Mutations in a minibinder designed against Holliday junction resolvase

Target, Holliday junction resolvase: MPDAVNPSIGAKAPPPFVSFFVPGKSAPQGSKRHVGRGHMVESSKDLKPWRSDVAVFAQQAMAGRPIYVETALAMELTFVLPRPLSLPKTKPTPPAIKKPDTDKLERAILDALTHVVYDDDSRVIDLHGRKRTAEIGETPGVSIFIAPATEWNWR

Starting binder: GKPRLEVDRDADRATFYDRDDKVLITITGELTVRTTEYGRTIVENSNGDKLMFQPPTDDVPIAFFFFSSNDPSLPRQLALEFDADDRLISRHVR

Here is the predicted structure of the unmutated complex.
Amino acid sequence: MPDAVNPSIGAKAPPPFVSFFVPGKSAPQGSKRHVGRGHMVESSKDLKPWRSDVAVFAQQAMAGRPIYVETALAMELTFVLPRPLSLPKTKPTPPAIKKPDTDKLERAILDALTHVVYDDDSRVIDLHGRKRTAEIGETPGVSIFIAPATEWNWR
Amino acid sequence: GKPRLEVDRDADRATFYDRDDKVLITITGELTVRTTEYGRTIVENSNGDKLMFQPPTDDVPIAFFFFSSNDPSLPRQLALEFDADDRLISRHVR
């Protein structure tokens, strides 16, 4: 916790909120498969590159400001999943009722932001996630919003 | 003008304007106003509406605006960021 009586230490605070978009195909975390001999591995081979992209965009949004430390946080996530190429452009955008599962998409983000935006994802006490299919012309990705869970924690 | 928060305690009103002097949010009623060490102004009214404005500084050339309300006629949350030219560069609405 910064020492409030020491204004000479740079005076930067964590941002009052963080909001950014990460373009790309969201990858789930926590889908396991057996590879023999009782071992389990992550089913999505795209997970590591995706988490790396998330971290890069988060670092850019933080712009060198301090991360949230021991701060109760609210997080809102909107996953915009790619529109099926086979779906005619004249058809309404369908709901995203197929895999990947929303909670596994959330897990990837929570882990990717640890030590980038906050010290521990256990700080997130209010998590709101949704997924939907991209509209025509819309870039797939994830919209991320993070703020202190109560405005009373603003310094 | 500039993105800015104006507080009028005689009128029991706080109003946030964009760079074109367009009113984006107004809250009314008995106001509690405080300022933090980072230049954030935090205003609450008697109905539980809350707003925060942080103007840009040389070290942080981004202005931040946050608003929250439980009133169903208003946004649940509105978060805006403005760059050094006072242009809106981030918008989150809940």
């Amino acid at each position: 916790m910064p020492d409030a009586v020491n204004p000479s230490i740079g005076a930067k605070a964590p941002p009052p909120f963080v909001s950014f978009f990460v373009p790309g195909k969201s990858a789930p975390q926590g889908s396991k498969r057996h590879v023999g001999r009782g071992h389990m591995v992550e089913s999505s081979k795209d997970l590591k590159p995706w988490r790396s992209d998330v971290a890069v965009f988060a670092q850019q949004a933080m712009a060198g400001r301090p991360i949230y430390v021991e701060t109760a946080l609210a997080m809102e996530l909107t996953f915009v999943l790619p529109r099926p190429l086979s779906l005619p452009k004249t058809k309404p955008t369908p709901p995203a009722i197929k895999k990947p599962d929303t909670d596994k998409l959330e897990r990837a983000i929570l882990d990717a932001l640890t030590h980038v935006v906050y010290d521990d994802d256990s700080r997130v006490i209010d998590l709101h996630g949704r997924k939907r299919t991209a509209e025509i012309g819309e870039t797939p990705g994830v919209s991320i919003f993070i703020a202190p869970a109560t405005e009373w924690n603003w310094r | 003008g500039k993105p800015r928060l104006e507080v009028d305690r005689d009128a029991d009103r706080a109003t946030f304007y964009d760079r074109d002097d367009k009113v984006l949010i107004t809250i009314t009623g008995e106001l509690t106003v405080r300022t933090t060490e980072y230049g954030r102004t935090i205003v609450e009214n008697s109905n539980g509406d809350k707003l925060m404005f942080q103007p840009p500084t040389d070290d942080v050339p981004i202005a931040f605006f946050f608003f929250s309300s439980n009133d169903p006629s208003l946004p649940r949350q509105l978060a805006l960021e403005f760059d050094a030219d006072d242009r809106l560069i981030s918008r989150h609405v809940r």

All structures and effects described here are predictions from a model, and none has been checked by experiment.

The starting binder is the first parent, the design against which mutants are compared. In Y38E/R40Y/E44M, the binder's Tyr38 originally rests on target Ala13, Arg40 touches target Pro16 and hydrogen-bonds to the Pro14 backbone, and Glu44 has no steady partner. The model finds this mutant far less likely to bind and cannot place it reliably. Losing two contacts with the same stretch of target may be responsible.

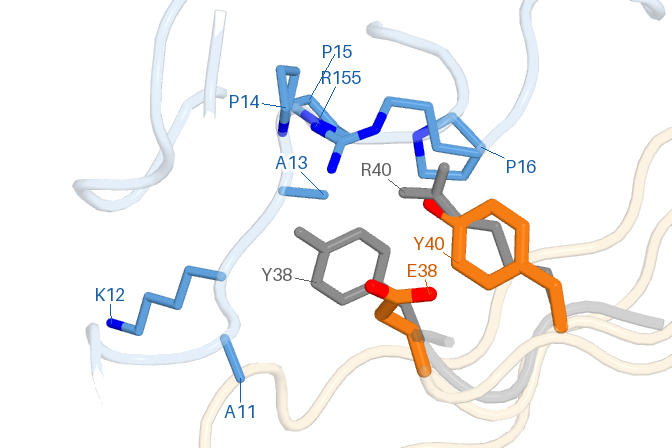
R40Y and Y38E on the parent's pose near target Ala13, Pro14 and Pro16, with old side chains gray, new ones orange and target residues blue. The close-ups each come from a single predicted structure, whose polar contacts are dashed; only those that persist from model to model count as bonds in the text.

Y38H/I42L/R94K changes the same tyrosine, the noncontacting Ile42, and Arg94, which forms a salt bridge with target Glu76. The predicted likelihood of binding is essentially unchanged, and the parent stays. In a shifted pose, His38 loses contact, Leu42 reaches target Trp152, and Lys94 keeps the bridge while hydrogen-bonding to target Thr78. Gains and losses appear to cancel.

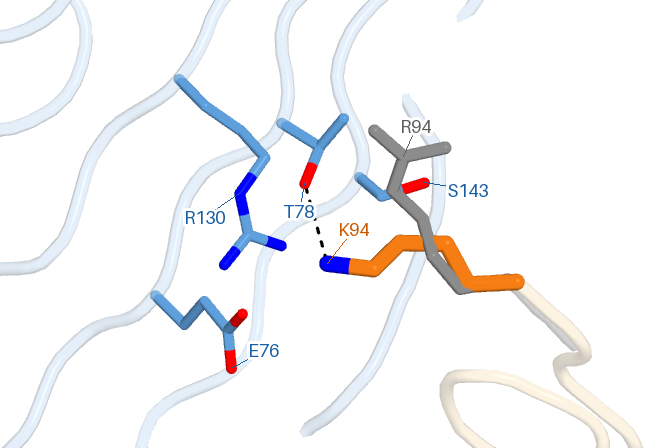
R94K in the mutant's pose, with target Glu76, Thr78 and Ser143.

R34H/F66D replaces Arg34, which grazes target Glu151, and Phe66, which lies against target Phe17 and Trp154. Binding becomes much less likely in the model, with no dependable pose. A carboxylate is probably costly to bury among aromatic rings.

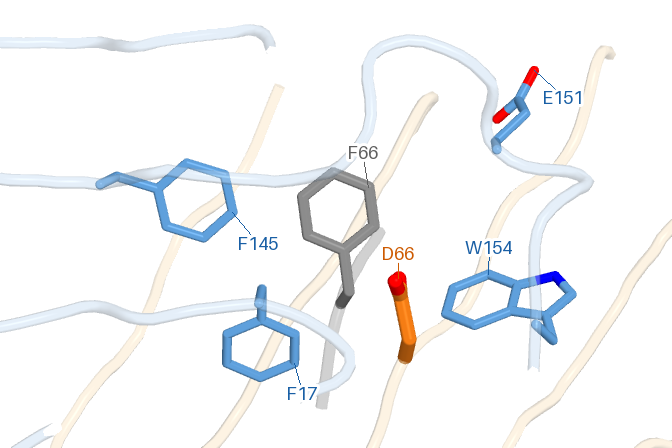
F66D beside target Phe17, Phe145 and Trp154.

E44Y/R94Q alters the noncontacting Glu44 and the arginine paired with target Glu76. This mutant is far less likely to bind, by the model, and its position is uncertain. Neutral glutamine cannot form the salt bridge, a plausible part of the cause.

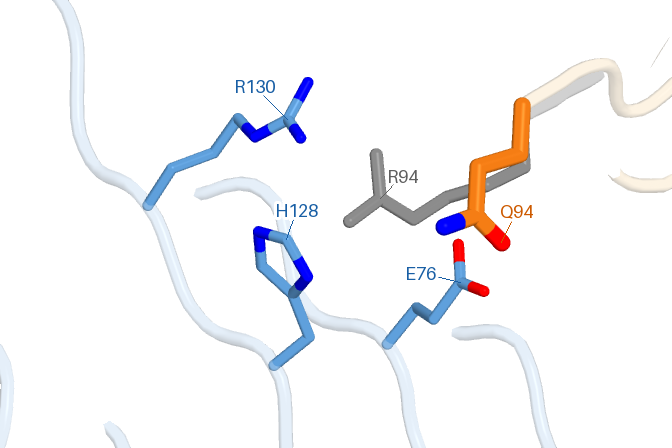
R94Q on the parent's pose, near target Glu76 and His128.

E44R/K50R/F66V changes Glu44 again, along with Lys50, which leans on target Trp152, and Phe66 in the aromatic patch. The predicted chance of binding drops sharply, and no reliable complex emerges. Valine is hydrophobic but may be too short to reach the target's rings.

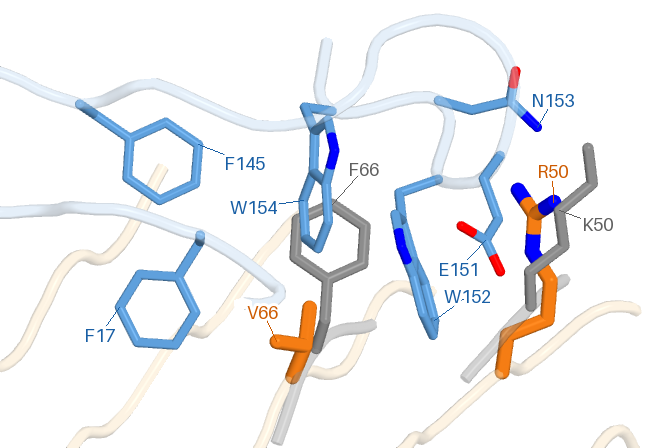
F66V and K50R with target Phe17, Trp152 and Trp154.

F65W/S68L involves Phe65, which only brushes target Phe17, and Ser68, which has no lasting contact. The model rates the mutant much less likely to bind and gives it no clear placement. The contacts do not explain this, although larger side chains could disturb the binder's own strand.

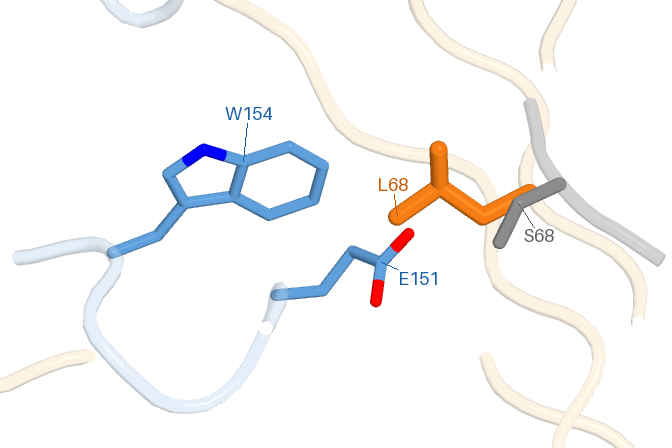
S68L on the parent's pose, near target Glu151 and Trp154.

R34Y/M52Q pairs the peripheral Arg34 with Met52, which sits against target Pro16 and Trp154. Binding is predicted to be far less likely, and the pose is unresolved. A polar amide presumably suits these nonpolar rings less well than methionine does.

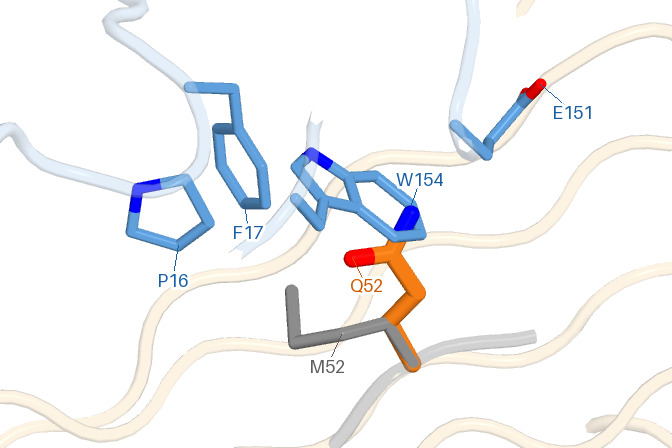
M52Q on the parent's pose, beside target Pro16 and Trp154.

R40P/F66L replaces the arginine bonded to the target's Pro14 backbone and the phenylalanine on target Phe17 and Trp154. By the model, the mutant is less likely to bind. Leu66 touches target Phe17 and Trp152, but Pro40 makes no steady contact and the binder's Tyr38 leaves target Ala13. Leucine seems to preserve some packing, while proline, lacking a backbone NH, may distort its strand.

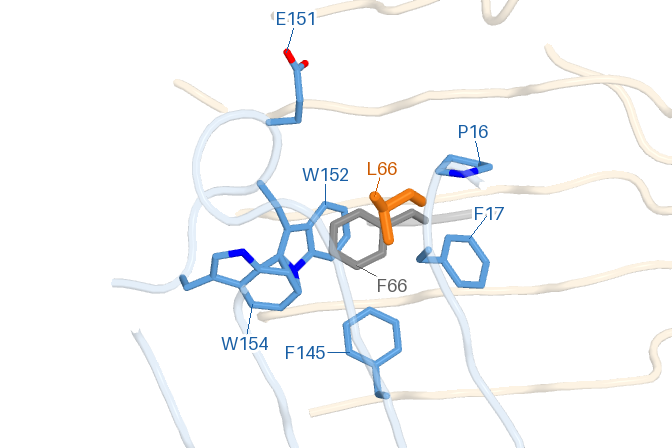
F66L among target Phe17, Trp152 and Trp154.

E37S/F65L/A79F changes the noncontacting Glu37, the marginal Phe65, and Ala79, which fits against target Phe17 and Phe145. The modelled likelihood of binding falls steeply, with no trustworthy pose. A phenyl ring may not fit where a methyl group already meets the target.

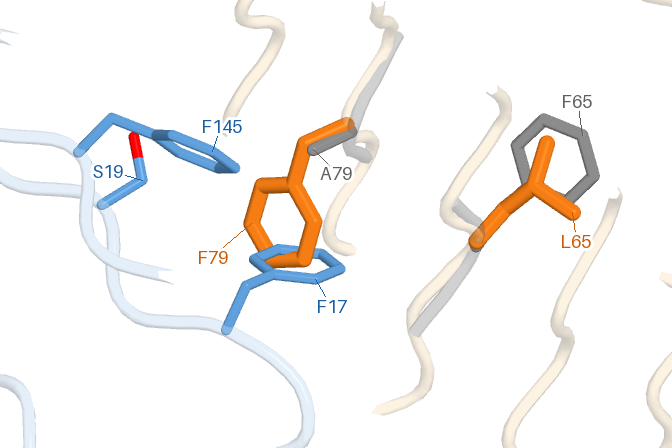
A79F and F65L on the parent's pose, with target Phe17 and Phe145.

In I42F/F65I/R94N, only Arg94 starts with a firm contact, its bridge to target Glu76. The result is a design much less likely to bind, which the model cannot position with confidence. Asparagine gives up both charge and reach, though the other mutations may contribute.

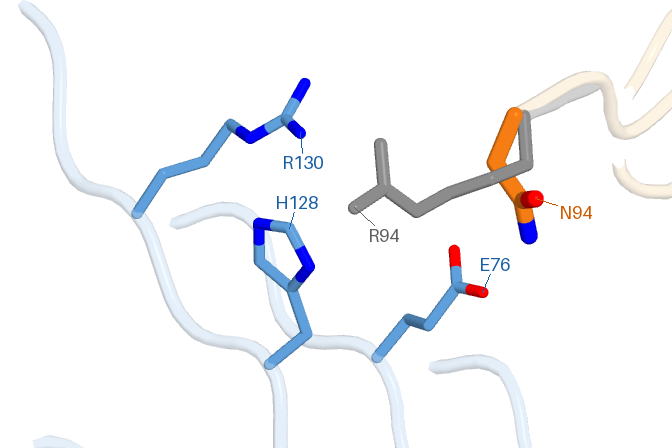
R94N on the parent's pose, near target Glu76 and Arg130.

R40I/H92L removes the arginine beside target Pro14 and Pro16, and His92, which hydrogen-bonds to target Glu76 and touches Phe145. Predicted binding is far less likely, and no definite arrangement is found. Leucine could still cover a ring but offers Glu76 no hydrogen bond, a possible cause.

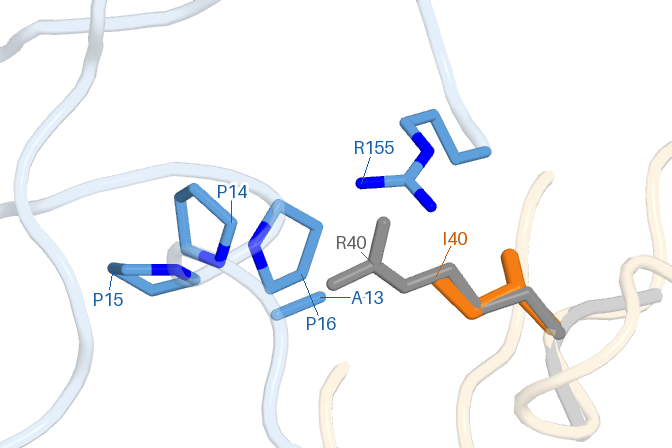
R40I on the parent's pose, alongside target Pro14 and Pro16.

R40W/Q77N/L80V changes that arginine again, plus Gln77 and Leu80, which lightly touch target Glu76 and Phe17, respectively. The model judges binding much less likely and leaves the pose in doubt. Tryptophan may crowd the target's prolines, but its effect is not isolated.

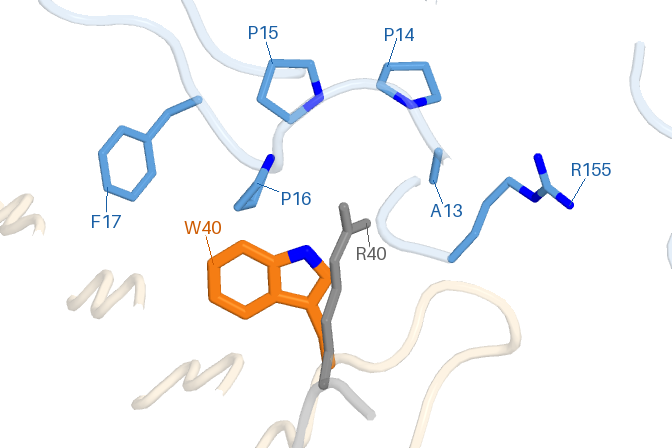
R40W on the parent's pose, next to target Pro14, Pro15 and Pro16.

F64Y/Q77K alters Phe64, which covers target Pro15, Pro16 and Phe17, and the glutamine at the edge of target Glu76. This mutant is more likely to bind, by the model, and becomes the parent. Tyr64 stays on Pro16 and Phe17 and hydrogen-bonds to target Arg65, while Lys77 forms a salt bridge with Glu76. Either may help, since each adds a polar partner while the ring is preserved.

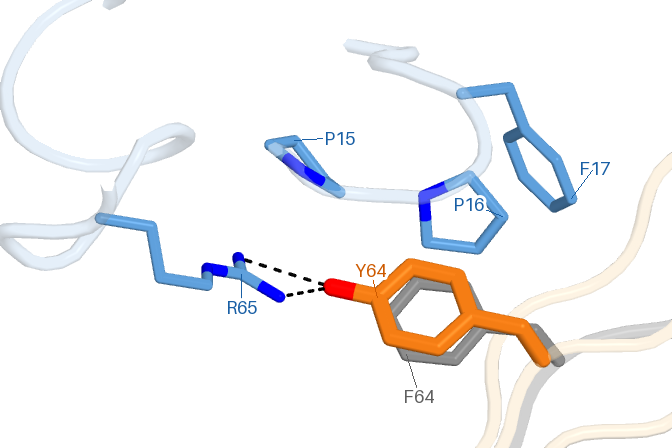
F64Y with target Pro15, Pro16, Phe17 and Arg65.

R40E/R76Q/E81Q changes the binder's Arg40, by target Pro14 and Pro16, its noncontacting Arg76, and Glu81, which rests on target Phe17. The predicted chance of binding rises, and all three mutations are carried into a new parent. Gln81 remains on Phe17, while Glu40 hardly reaches Pro16. As the pose shifts, the binder's Tyr38 meets target Ile9, Asp59 hydrogen-bonds to target Ser8, and Gln54 replaces Tyr64 as the hydrogen-bond partner of target Arg65. The benefit may come from this repositioning, and Arg40's backbone bond appears dispensable.

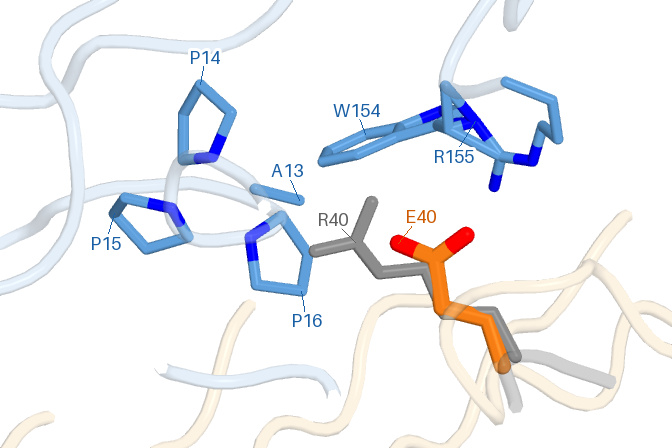
R40E near target Pro14, Pro16 and Arg155.

Y64L/F66L replaces Tyr64, on target Pro15, Pro16 and Phe17, and Phe66, now touching target Phe17, Phe145, Trp152 and Trp154. The model makes binding far less likely and yields no credible pose. Two leucines probably cannot supply the broad, flat surface of two aromatic rings.

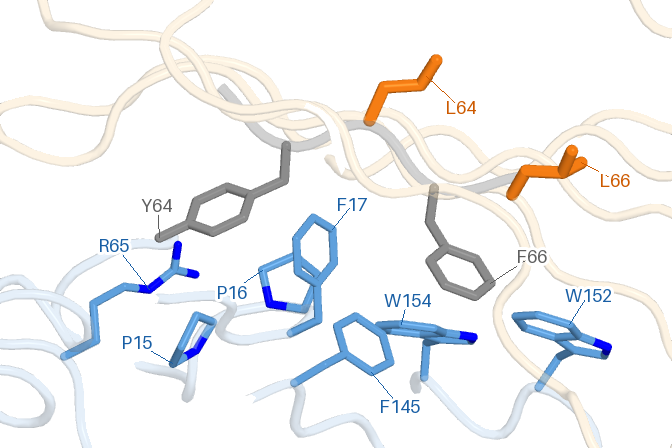
F66L and Y64L on the parent's pose, with target Pro16, Phe17 and Trp154.

D59A/Q81E/R94K affects Asp59, bonded to target Ser8, Gln81 on target Phe17, and Arg94, which now engages both Glu76 and His128 of the target. The mutant is predicted to be less likely to bind. Glu81 gains a hydrogen bond to the target's Ser19 backbone and Lys94 retains the salt bridge, but the Ser8 and His128 bonds disappear and the binder's Phe66 leaves Phe17. The losses apparently outweigh the gain.

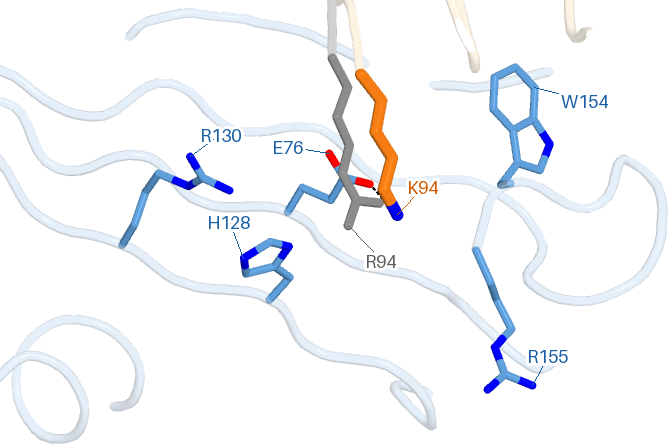
R94K beside target Glu76 and His128.

Q54E/F66M changes Gln54, which touches target Pro16 and hydrogen-bonds to target Arg65, and the central Phe66. The model sees about the same chance of binding, so the parent is kept. Glu54 forms a salt bridge with Arg65, and Met66 holds target Phe17, Trp152 and Trp154 but not Phe145. Hydrogen bonds to target Ser8 and the Ser19 backbone lapse. Flexible methionine seems a workable substitute, at least alongside the new bridge.

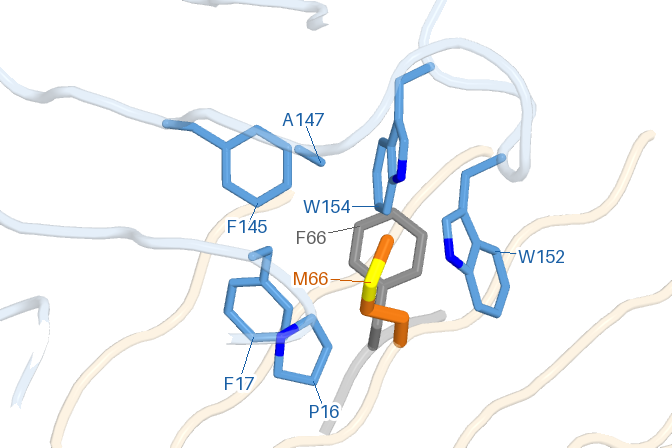
F66M among target Phe17, Phe145, Trp152 and Trp154.

Y64F/K77R/R94Q changes the tyrosine over target Pro15 to Phe17 and both basic residues bridging to target Glu76. Binding is less likely, according to the model. Phe64 packs as tyrosine did and Arg77 keeps its bridge, but Gln94 makes only glancing contacts, and the bond from the binder's Asp59 to target Ser8 is lost. The missing charge at 94 is the likeliest explanation, as every mutant with a neutral residue there fares worse.

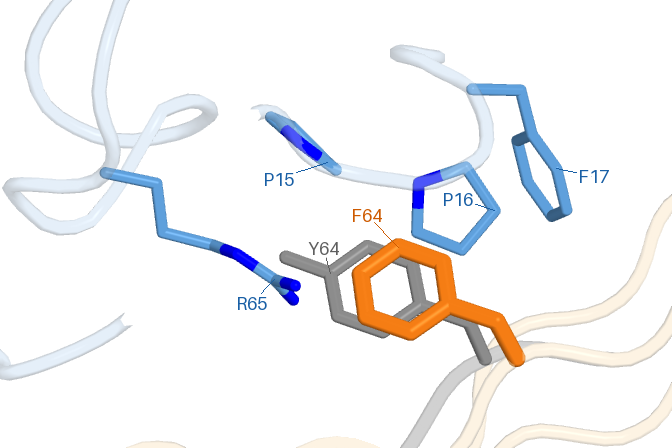
Y64F with target Pro15, Pro16 and Phe17.

The best design overall is R40E/F64Y/R76Q/Q77K/E81Q. By the model, it is far more likely to bind than the starting binder, and its interface is predicted with confidence.

Final binder: GKPRLEVDRDADRATFYDRDDKVLITITGELTVRTTEYGETIVENSNGDKLMFQPPTDDVPIAYFFFSSNDPSLPQKLALQFDADDRLISRHVR

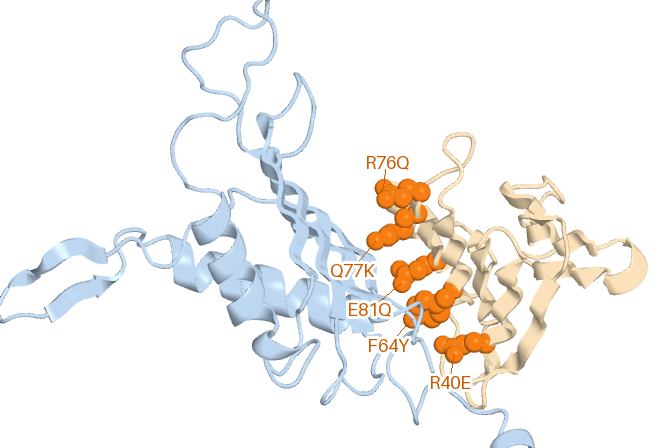
The final complex, with the target pale blue, the binder pale orange and side chains that differ from the start as orange spheres.

The predictions favor a hydrophobic center over the target's Pro15, Pro16, Phe17, Phe145, Trp152 and Trp154. On the binder, this means an aromatic ring at 64, phenylalanine or perhaps methionine at 66, methionine at 52 and a small side chain at 79. Target Glu76 is best met by positive charges at binder positions 77 and 94 and a hydrogen bond from His92, with arginine at 94 also reaching target His128. At the rim, the favored design places Tyr38 on target Ile9 and Ala13, Lys50 on target Trp152, and polar groups at 54, 59 and 90 against target Arg65, Ser8 and Ser19, respectively.

The model disfavors mutants with short or charged residues at 66, a polar residue at 52, bulk at 79, leucine at 92, a neutral residue at 94, or substitutions at 65. At 40, glutamate is accepted, whereas every mutant with a hydrophobic residue there fares worse. Because the mutations always come in combination, these preferences for single positions remain inferences.